# Substitutions in a nanobody against a nucleoside diphosphate kinase regulator

Our target was the nucleoside diphosphate kinase regulator from Microvirga.

Target sequence: MRENHDLPTISSTDYARLAGIATSGMRYRRIPSTARLLSGELRRARVVHASELPDDVVSMHSTVEFTDGITDRVRRATLVYPGEEDGGSGRISVLSPLGAALIGMAVGQSMRWHSATHGWRTLRVIRVVSEKERREPS

Starting nanobody, numbered sequentially rather than by an antibody scheme: QVQLAESGGGLVQPGGSLRLSCSASGGFLGFAYVGWYRQAPGKQRELVASILLLIVEKTNYADSVKGRFTISRDNVEKRVYLEMNNLKPEDTAVYYCNAITADGSYWGQGTQVTVSS

Folding the sequences together gives this model.
């Protein structure tokens, strides 16, 4: 039986592109284990039209404030597609353990994620700013 | 570019059934999502049913149609269907197929469904 609580919510357009990345990552040797993680999240996801995606849900190119469960510090990063990373800009690939866990989370949600160096930890989303909101006058 | 065509709409009495079909000009190879949406006059377009294809085959339905409508795919005929049973006047709308690849989102022109005595 599928649990409705804590399911990622993903737009249909993000889902389609992410599904392509996950299937390519499993076949080509970029990062096969993280491609499996992303595929697992996509299997669980509630998929909605982009216009129905809540503003407080992490989507592609969202800037997210979160805690990763390793320290007490709030981290800030932008969730990006593979190849859009910039080591100095705080960009997290969706094809990483943390990025695959972040996609589709809502503000206030927590979930378990596996850090390679620290084992299982609890990720918590504090704030989400979409790409559109970052470009609007504030 | 992908072109979608819906068919199977029409006039039907309450309690009746219709089967909508969505076809894509190059087939559905590489599609991750197909959704059926509807829009009644003066209302916002709403999701009716969707099917995920690429990672896992998984269906989803609006509460208003659960138990009455079924979305499915036919890999041989390269079509996605919406089986609509026990139709009600509230189901009257233009029904649209939306299909999505990694590269784009595509919509059909719509097919009218009218449920009337």
């Amino acid at each position: 039986m599928r649990e409705n609580h804590d399911l990622p919510t993903i737009s249909s357009t993000d889902y389609a592109r992410l599904a392509g990345i996950a299937t390519s990552g499993m076949r080509y040797r970029r990062i096969p284990s993280t491609a499996r993680l992303l595929s697992g999240e996509l299997r669980r996801a509630r998929v909605v039209h982009a216009s129905e995606l809540p503003d407080d849900v992490v989507s592609m190119h969202s800037t997210v404030e979160f805690t990763d469960g390793i320290t007490d510090r709030v981290r800030r990063a932008t969730l990006v597609y593979p190849g859009e990373e910039d080591g100095g800009s705080g960009r997290i690939s969706v094809l990483s353990p943390l990025g695959a866990a972040l996609i589709g989370m809502a503000v206030g949600q927590s979930m378990r994620w596996h850090s390679a160096t620290h084992g299982w930890r609890t990720l918590r989303v504090i704030r989400v700013v979409s790409e559109k909101e970052r470009r609007e006058p504030s | 570019q992908v072109q979608l065509a819906e068919s199977g709409g029409g006039l039907v009495q309450p309690g009746g059934s219709l089967r909508l079909s969505c076809s894509a000009s190059g087939g559905f190879l590489g599609f991750a999502y197909v959704g059926w949406y509807r829009q009644a006059p003066g209302k916002q377009r709403e999701l009716v049913a969707s099917i995920l294809l690429l990672i896992v085959e998984k269906t989803n339905y609006a509460d208003s149609v659960k138990g009455r409508f079924t979305i499915s795919r036919d890999n041989v005929e390269k079509r996605v269907y919406l089986e609509m049973n026990n139709l009600k006047p509230e189901d009257t709308a233009v029904y649209y197929c939306n299909a999505i690849t990694a590269d784009g989102s595509y919509w059909g022109q719509g097919t009218q469904v009218t449920v009337s005595s």

Every structure and outcome I describe was computed, and none was confirmed by experiment.

## Lys58Arg

Lys58Arg, in the binder's CDR2, was predicted to be favorable for binding. The lysine had hydrogen-bonded to the backbone of target Ala45. Arginine kept that bond and also reached the backbone of target Arg43, probably because its broad guanidinium group can donate hydrogen bonds in several directions. This mutant became the parent sequence, the baseline for further substitution.

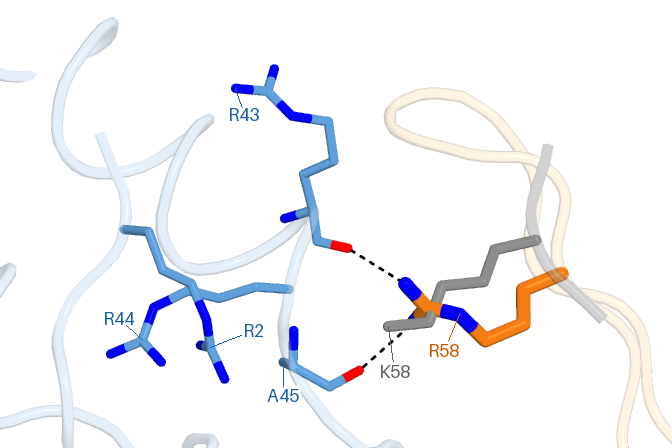
Lys58Arg, with the old side chain in gray, the new one in orange, and target Arg2, Arg43, Arg44 and Ala45 in blue. Each close-up shows one of several predicted models, with close polar atoms joined by dashes; the text follows the consensus of the predictions, so the two can differ.

## Ala32Ile

I'd call Ala32Ile, in CDR1, a heavy loser for predicted binding. The alanine had rested against target Tyr15 and Ala16, whereas the mutant could not be placed on the target with confidence. My inference was that a branched side chain needed more room than this helix allowed. Ala32 stayed.

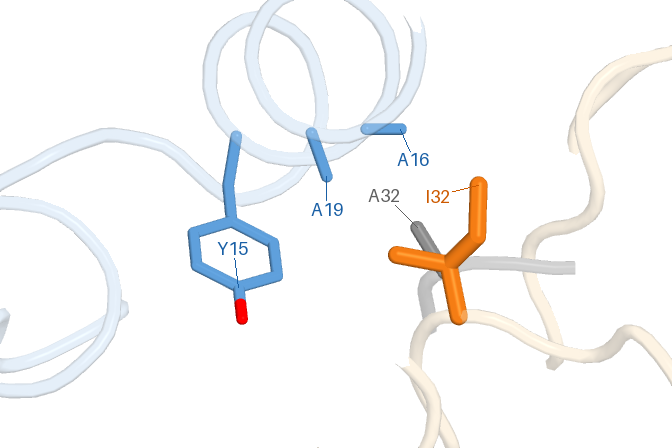
Ala32Ile, shown with target Tyr15, Ala16 and Ala19.

## Val56Thr

As a result of Val56Thr, in CDR2, predicted affinity was neither appreciably gained nor lost. Valine and threonine both lay against target Arg43. They have nearly the same shape, and trading a methyl for a hydroxyl seemed to matter little here. The parent sequence kept valine.

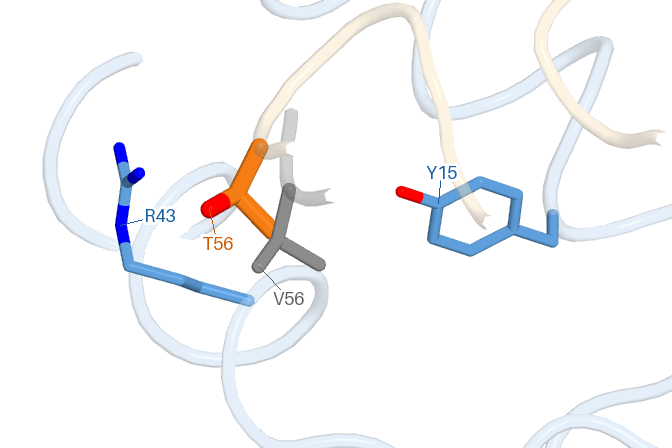
Val56Thr, shown with target Tyr15 and Arg43.

## Leu53Val

Given Leu53Val in CDR2, the nanobody was expected to bind worse. Leu53 had made a backbone hydrogen bond with target Tyr15, which valine only grazed. The shorter side chain may have supported the loop less well, and the substitution was dropped.

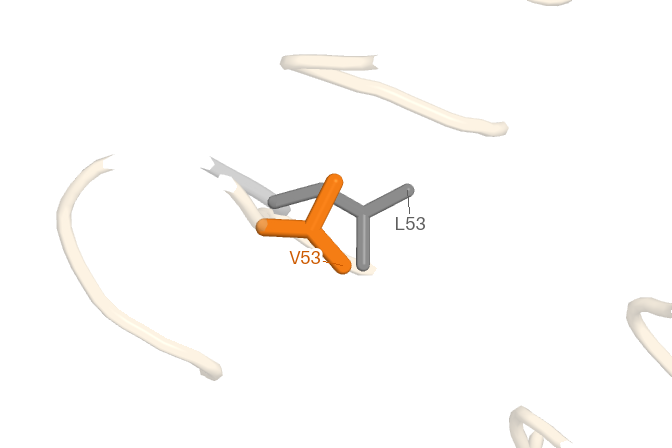
Leu53Val, with no target residue near enough to be drawn.

## Ala32Phe

Note that Ala32Phe, in CDR1, greatly weakened predicted affinity. Where alanine had fitted against target Tyr15 and Ala16, phenylalanine left no reliable binding arrangement. Branched and aromatic replacements had now fared alike, which suggested a limit on size, and alanine was retained.

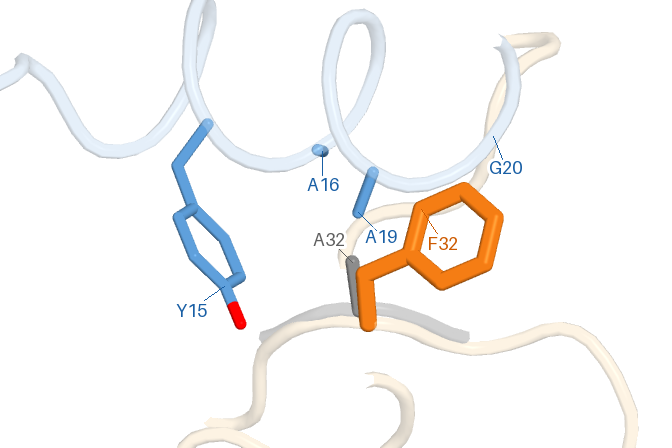
Ala32Phe, shown with target Tyr15, Ala16, Ala19 and Gly20.

## Ile55Phe

Ile55Phe, in CDR2, was unfavorable for modelled binding. In the parent sequence, isoleucine sat against target Ala19, Leu42 and Arg43. Phenylalanine kept those neighbors and even added a backbone hydrogen bond to Arg43, so the contacts did not explain the decline. Ile55 remained.

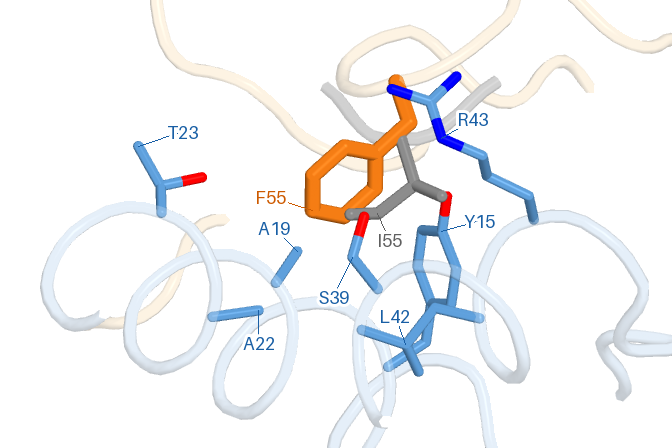
Ile55Phe, among target residues including Ala19, Leu42 and Arg43.

## Leu53Ala

I'd count Leu53Ala, in CDR2, as a loser for predicted binding. The backbone hydrogen bond with target Tyr15 survived this time, so its loss could not account for both mutants at this position. What alanine shared with valine was being smaller than leucine, whose bulk may have helped shape the loop. The parent sequence was unchanged.

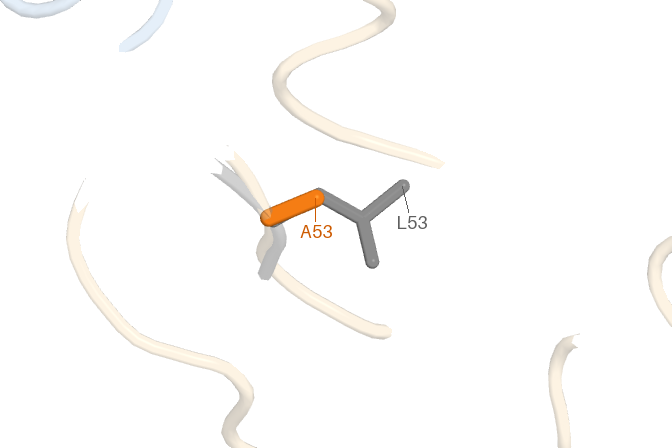
Leu53Ala, with no target residue within drawing range.

## Leu54Met

As a result of Leu54Met, in CDR2, predicted affinity was gained. Methionine preserved leucine's contact with target Ala19, and the residue now also made a backbone hydrogen bond with target Tyr15. Perhaps the flexible, unbranched side chain let the main chain settle better against the helix. Met54 joined Arg58 in the parent sequence.

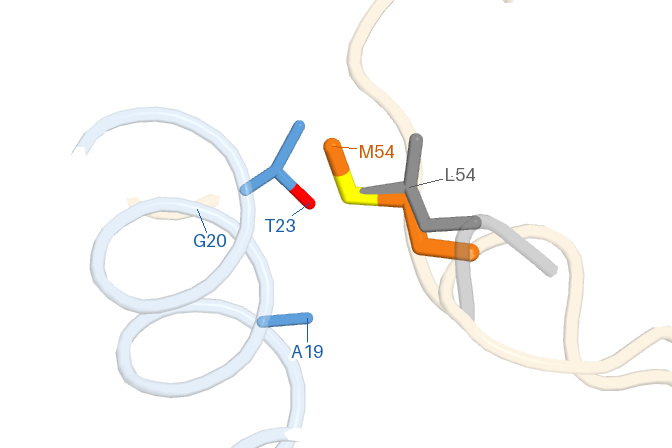
Leu54Met, shown with target Ala19, Gly20 and Thr23.

## Ile100Arg

With Ile100Arg in CDR3, the nanobody was expected to bind far worse. Isoleucine had covered target Ser12, Thr13 and Ala16, but the mutant gave no trustworthy complex. Those small, uncharged residues presumably offered a long cation neither space nor a countercharge. The substitution was discarded.

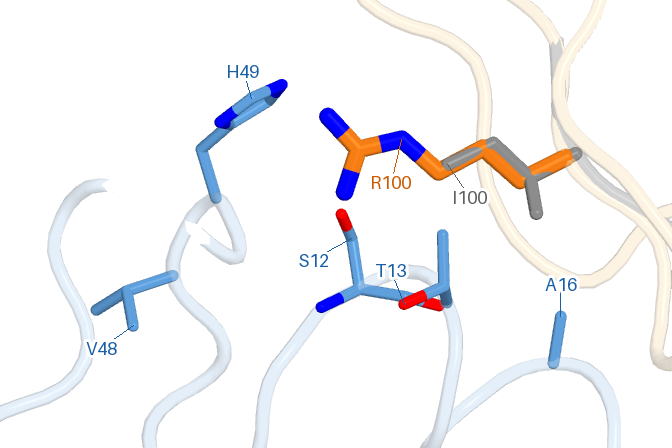
Ile100Arg, laid onto the parent sequence's pose, with target Ser12, Thr13, Ala16, Val48 and His49.

## Ile55Pro

Note that Ile55Pro, in CDR2, sharply weakened computed affinity. Proline still touched target Leu42 and Arg43, but it lost the contact with Ala19 and the backbone hydrogen bond to Arg43 that isoleucine made in the current parent sequence. Proline has no amide hydrogen and restricts the main chain, either of which could have hurt. It was not carried forward.

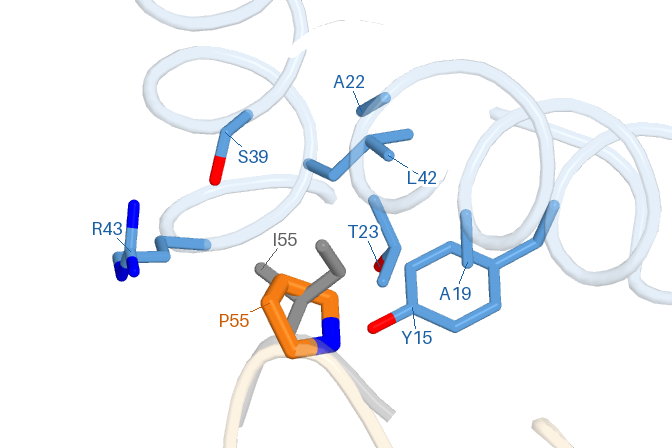
Ile55Pro, among target residues including Ala19, Leu42 and Arg43.

## Ile55Tyr

Ile55Tyr, at the same CDR2 position, was strongly unfavorable for predicted binding. Isoleucine's fit against target Ala19, Leu42 and Arg43 gave way to a complex too uncertain to interpret. Taken with phenylalanine and proline, this suggested that the site suited a moderate, open aliphatic chain better than a ring. Isoleucine stayed.

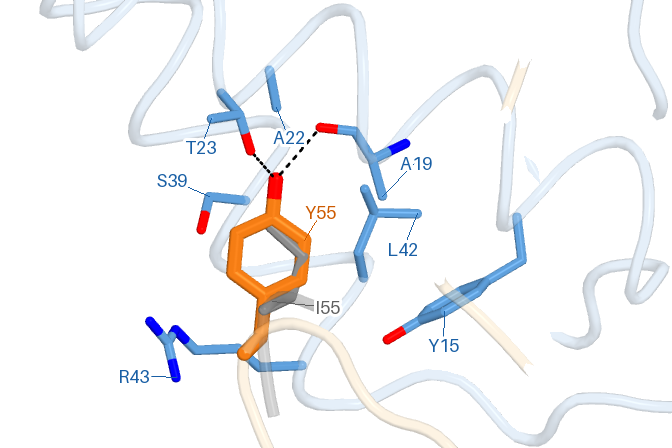
Ile55Tyr, among target residues including Ala19, Thr23, Leu42 and Arg43.

## Ala102Phe

I'd call Ala102Phe, in CDR3, a loser for modelled binding. Alanine and phenylalanine alike only brushed target Ala16 and Arg17. The ring thus bought no real packing, although the contacts did not show why it did harm. The parent sequence kept alanine.

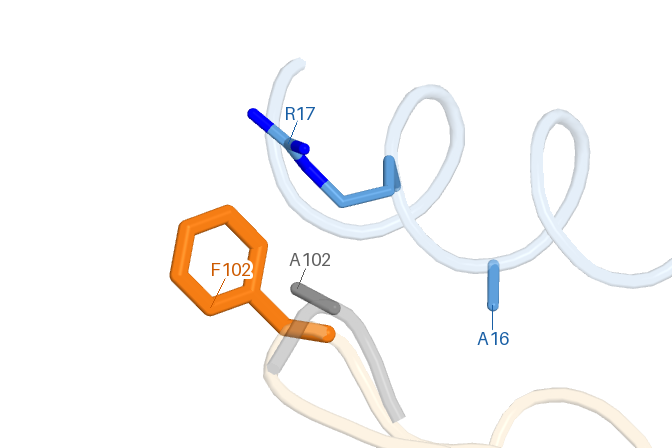
Ala102Phe, shown with target Ala16 and Arg17.

## Leu52Glu

As a result of Leu52Glu, in CDR2, much predicted affinity was lost. Leucine had nestled against target Tyr15 and Val47, and with glutamate no dependable placement emerged. Burying a carboxylate against that largely hydrophobic surface would probably strip away its water with little in return. Leu52 was retained.

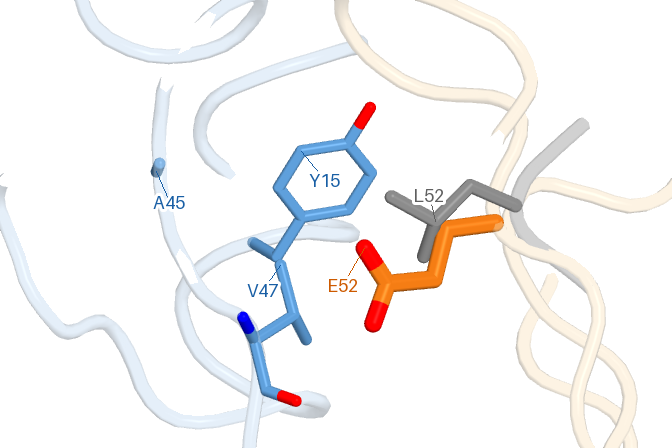
Leu52Glu, laid onto the parent sequence's pose, with target Tyr15, Ala45 and Val47.

## Met54Phe

Given Met54Phe in CDR2, the nanobody was expected to bind much worse. Phenylalanine kept the contact with target Ala19 and reached Gly20, but the backbone hydrogen bond with target Tyr15 disappeared. Nearby, binder Val56 lost its packing against target Arg43, hinting that the rigid ring had displaced the loop. Methionine stayed.

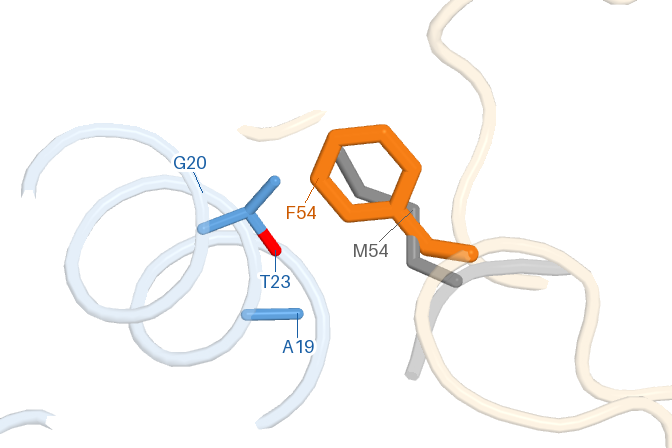
Met54Phe, shown with target Ala19, Gly20 and Thr23.

## Ile100Val

Note that Ile100Val, in CDR3, improved predicted affinity. Valine held on to target Ser12 and Thr13 while giving up Ala16, so the contacts alone did not explain the gain. Considering arginine's result too, I suspected that a compact side chain sat more comfortably here. Val100 entered the parent sequence.

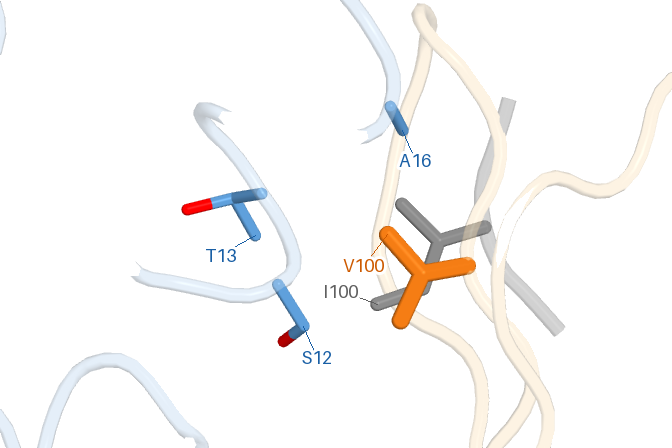
Ile100Val, shown with target Ser12, Thr13 and Ala16.

## Lys58Arg, Leu54Met and Ile100Val together

The best design overall carried these three substitutions: QVQLAESGGGLVQPGGSLRLSCSASGGFLGFAYVGWYRQAPGKQRELVASILLMIVERTNYADSVKGRFTISRDNVEKRVYLEMNNLKPEDTAVYYCNAVTADGSYWGQGTQVTVSS

It was predicted to bind far better than the starting nanobody, with moderate confidence in the modelled interface.

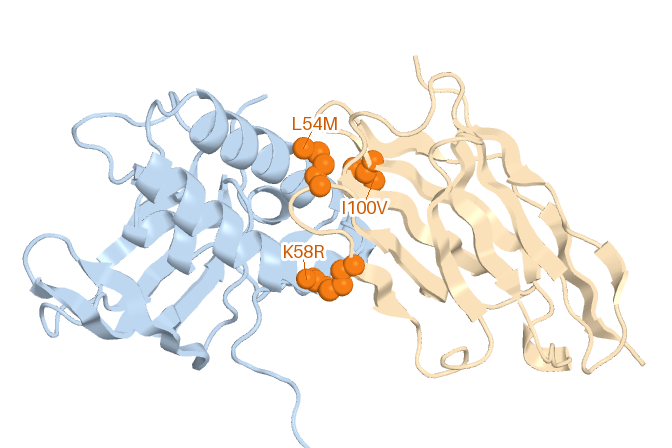
The final complex, with the target in pale blue, the binder in pale orange, and the side chains from Lys58Arg, Leu54Met and Ile100Val as orange spheres.

So what did this target want from a binder? In the predictions, CDR2 carried much of the interface. They favored hydrophobic Leu52 against target Tyr15 and Val47, flexible Met54 against target Ala19, and aliphatic Ile55 against target Ala19, Leu42 and Arg43. They also favored leucine at binder position 53 and arginine at 58, the latter hydrogen-bonding to the target's backbone, while position 56 accepted valine or threonine.

Outside CDR2, the predictions favored compact residues along the target's helix: Ala32 facing Tyr15 and Ala16, Val100 facing Ser12 and Thr13, and Ala102 facing Arg17. The binder's Tyr33, Tyr37 and Trp107 also made contact, but were never varied.

On this computed evidence, I would avoid enlarging binder position 32, shortening 53, putting glutamate at 52 or arginine at 100, placing proline at 55, or adding aromatic rings at 54, 55 or 102.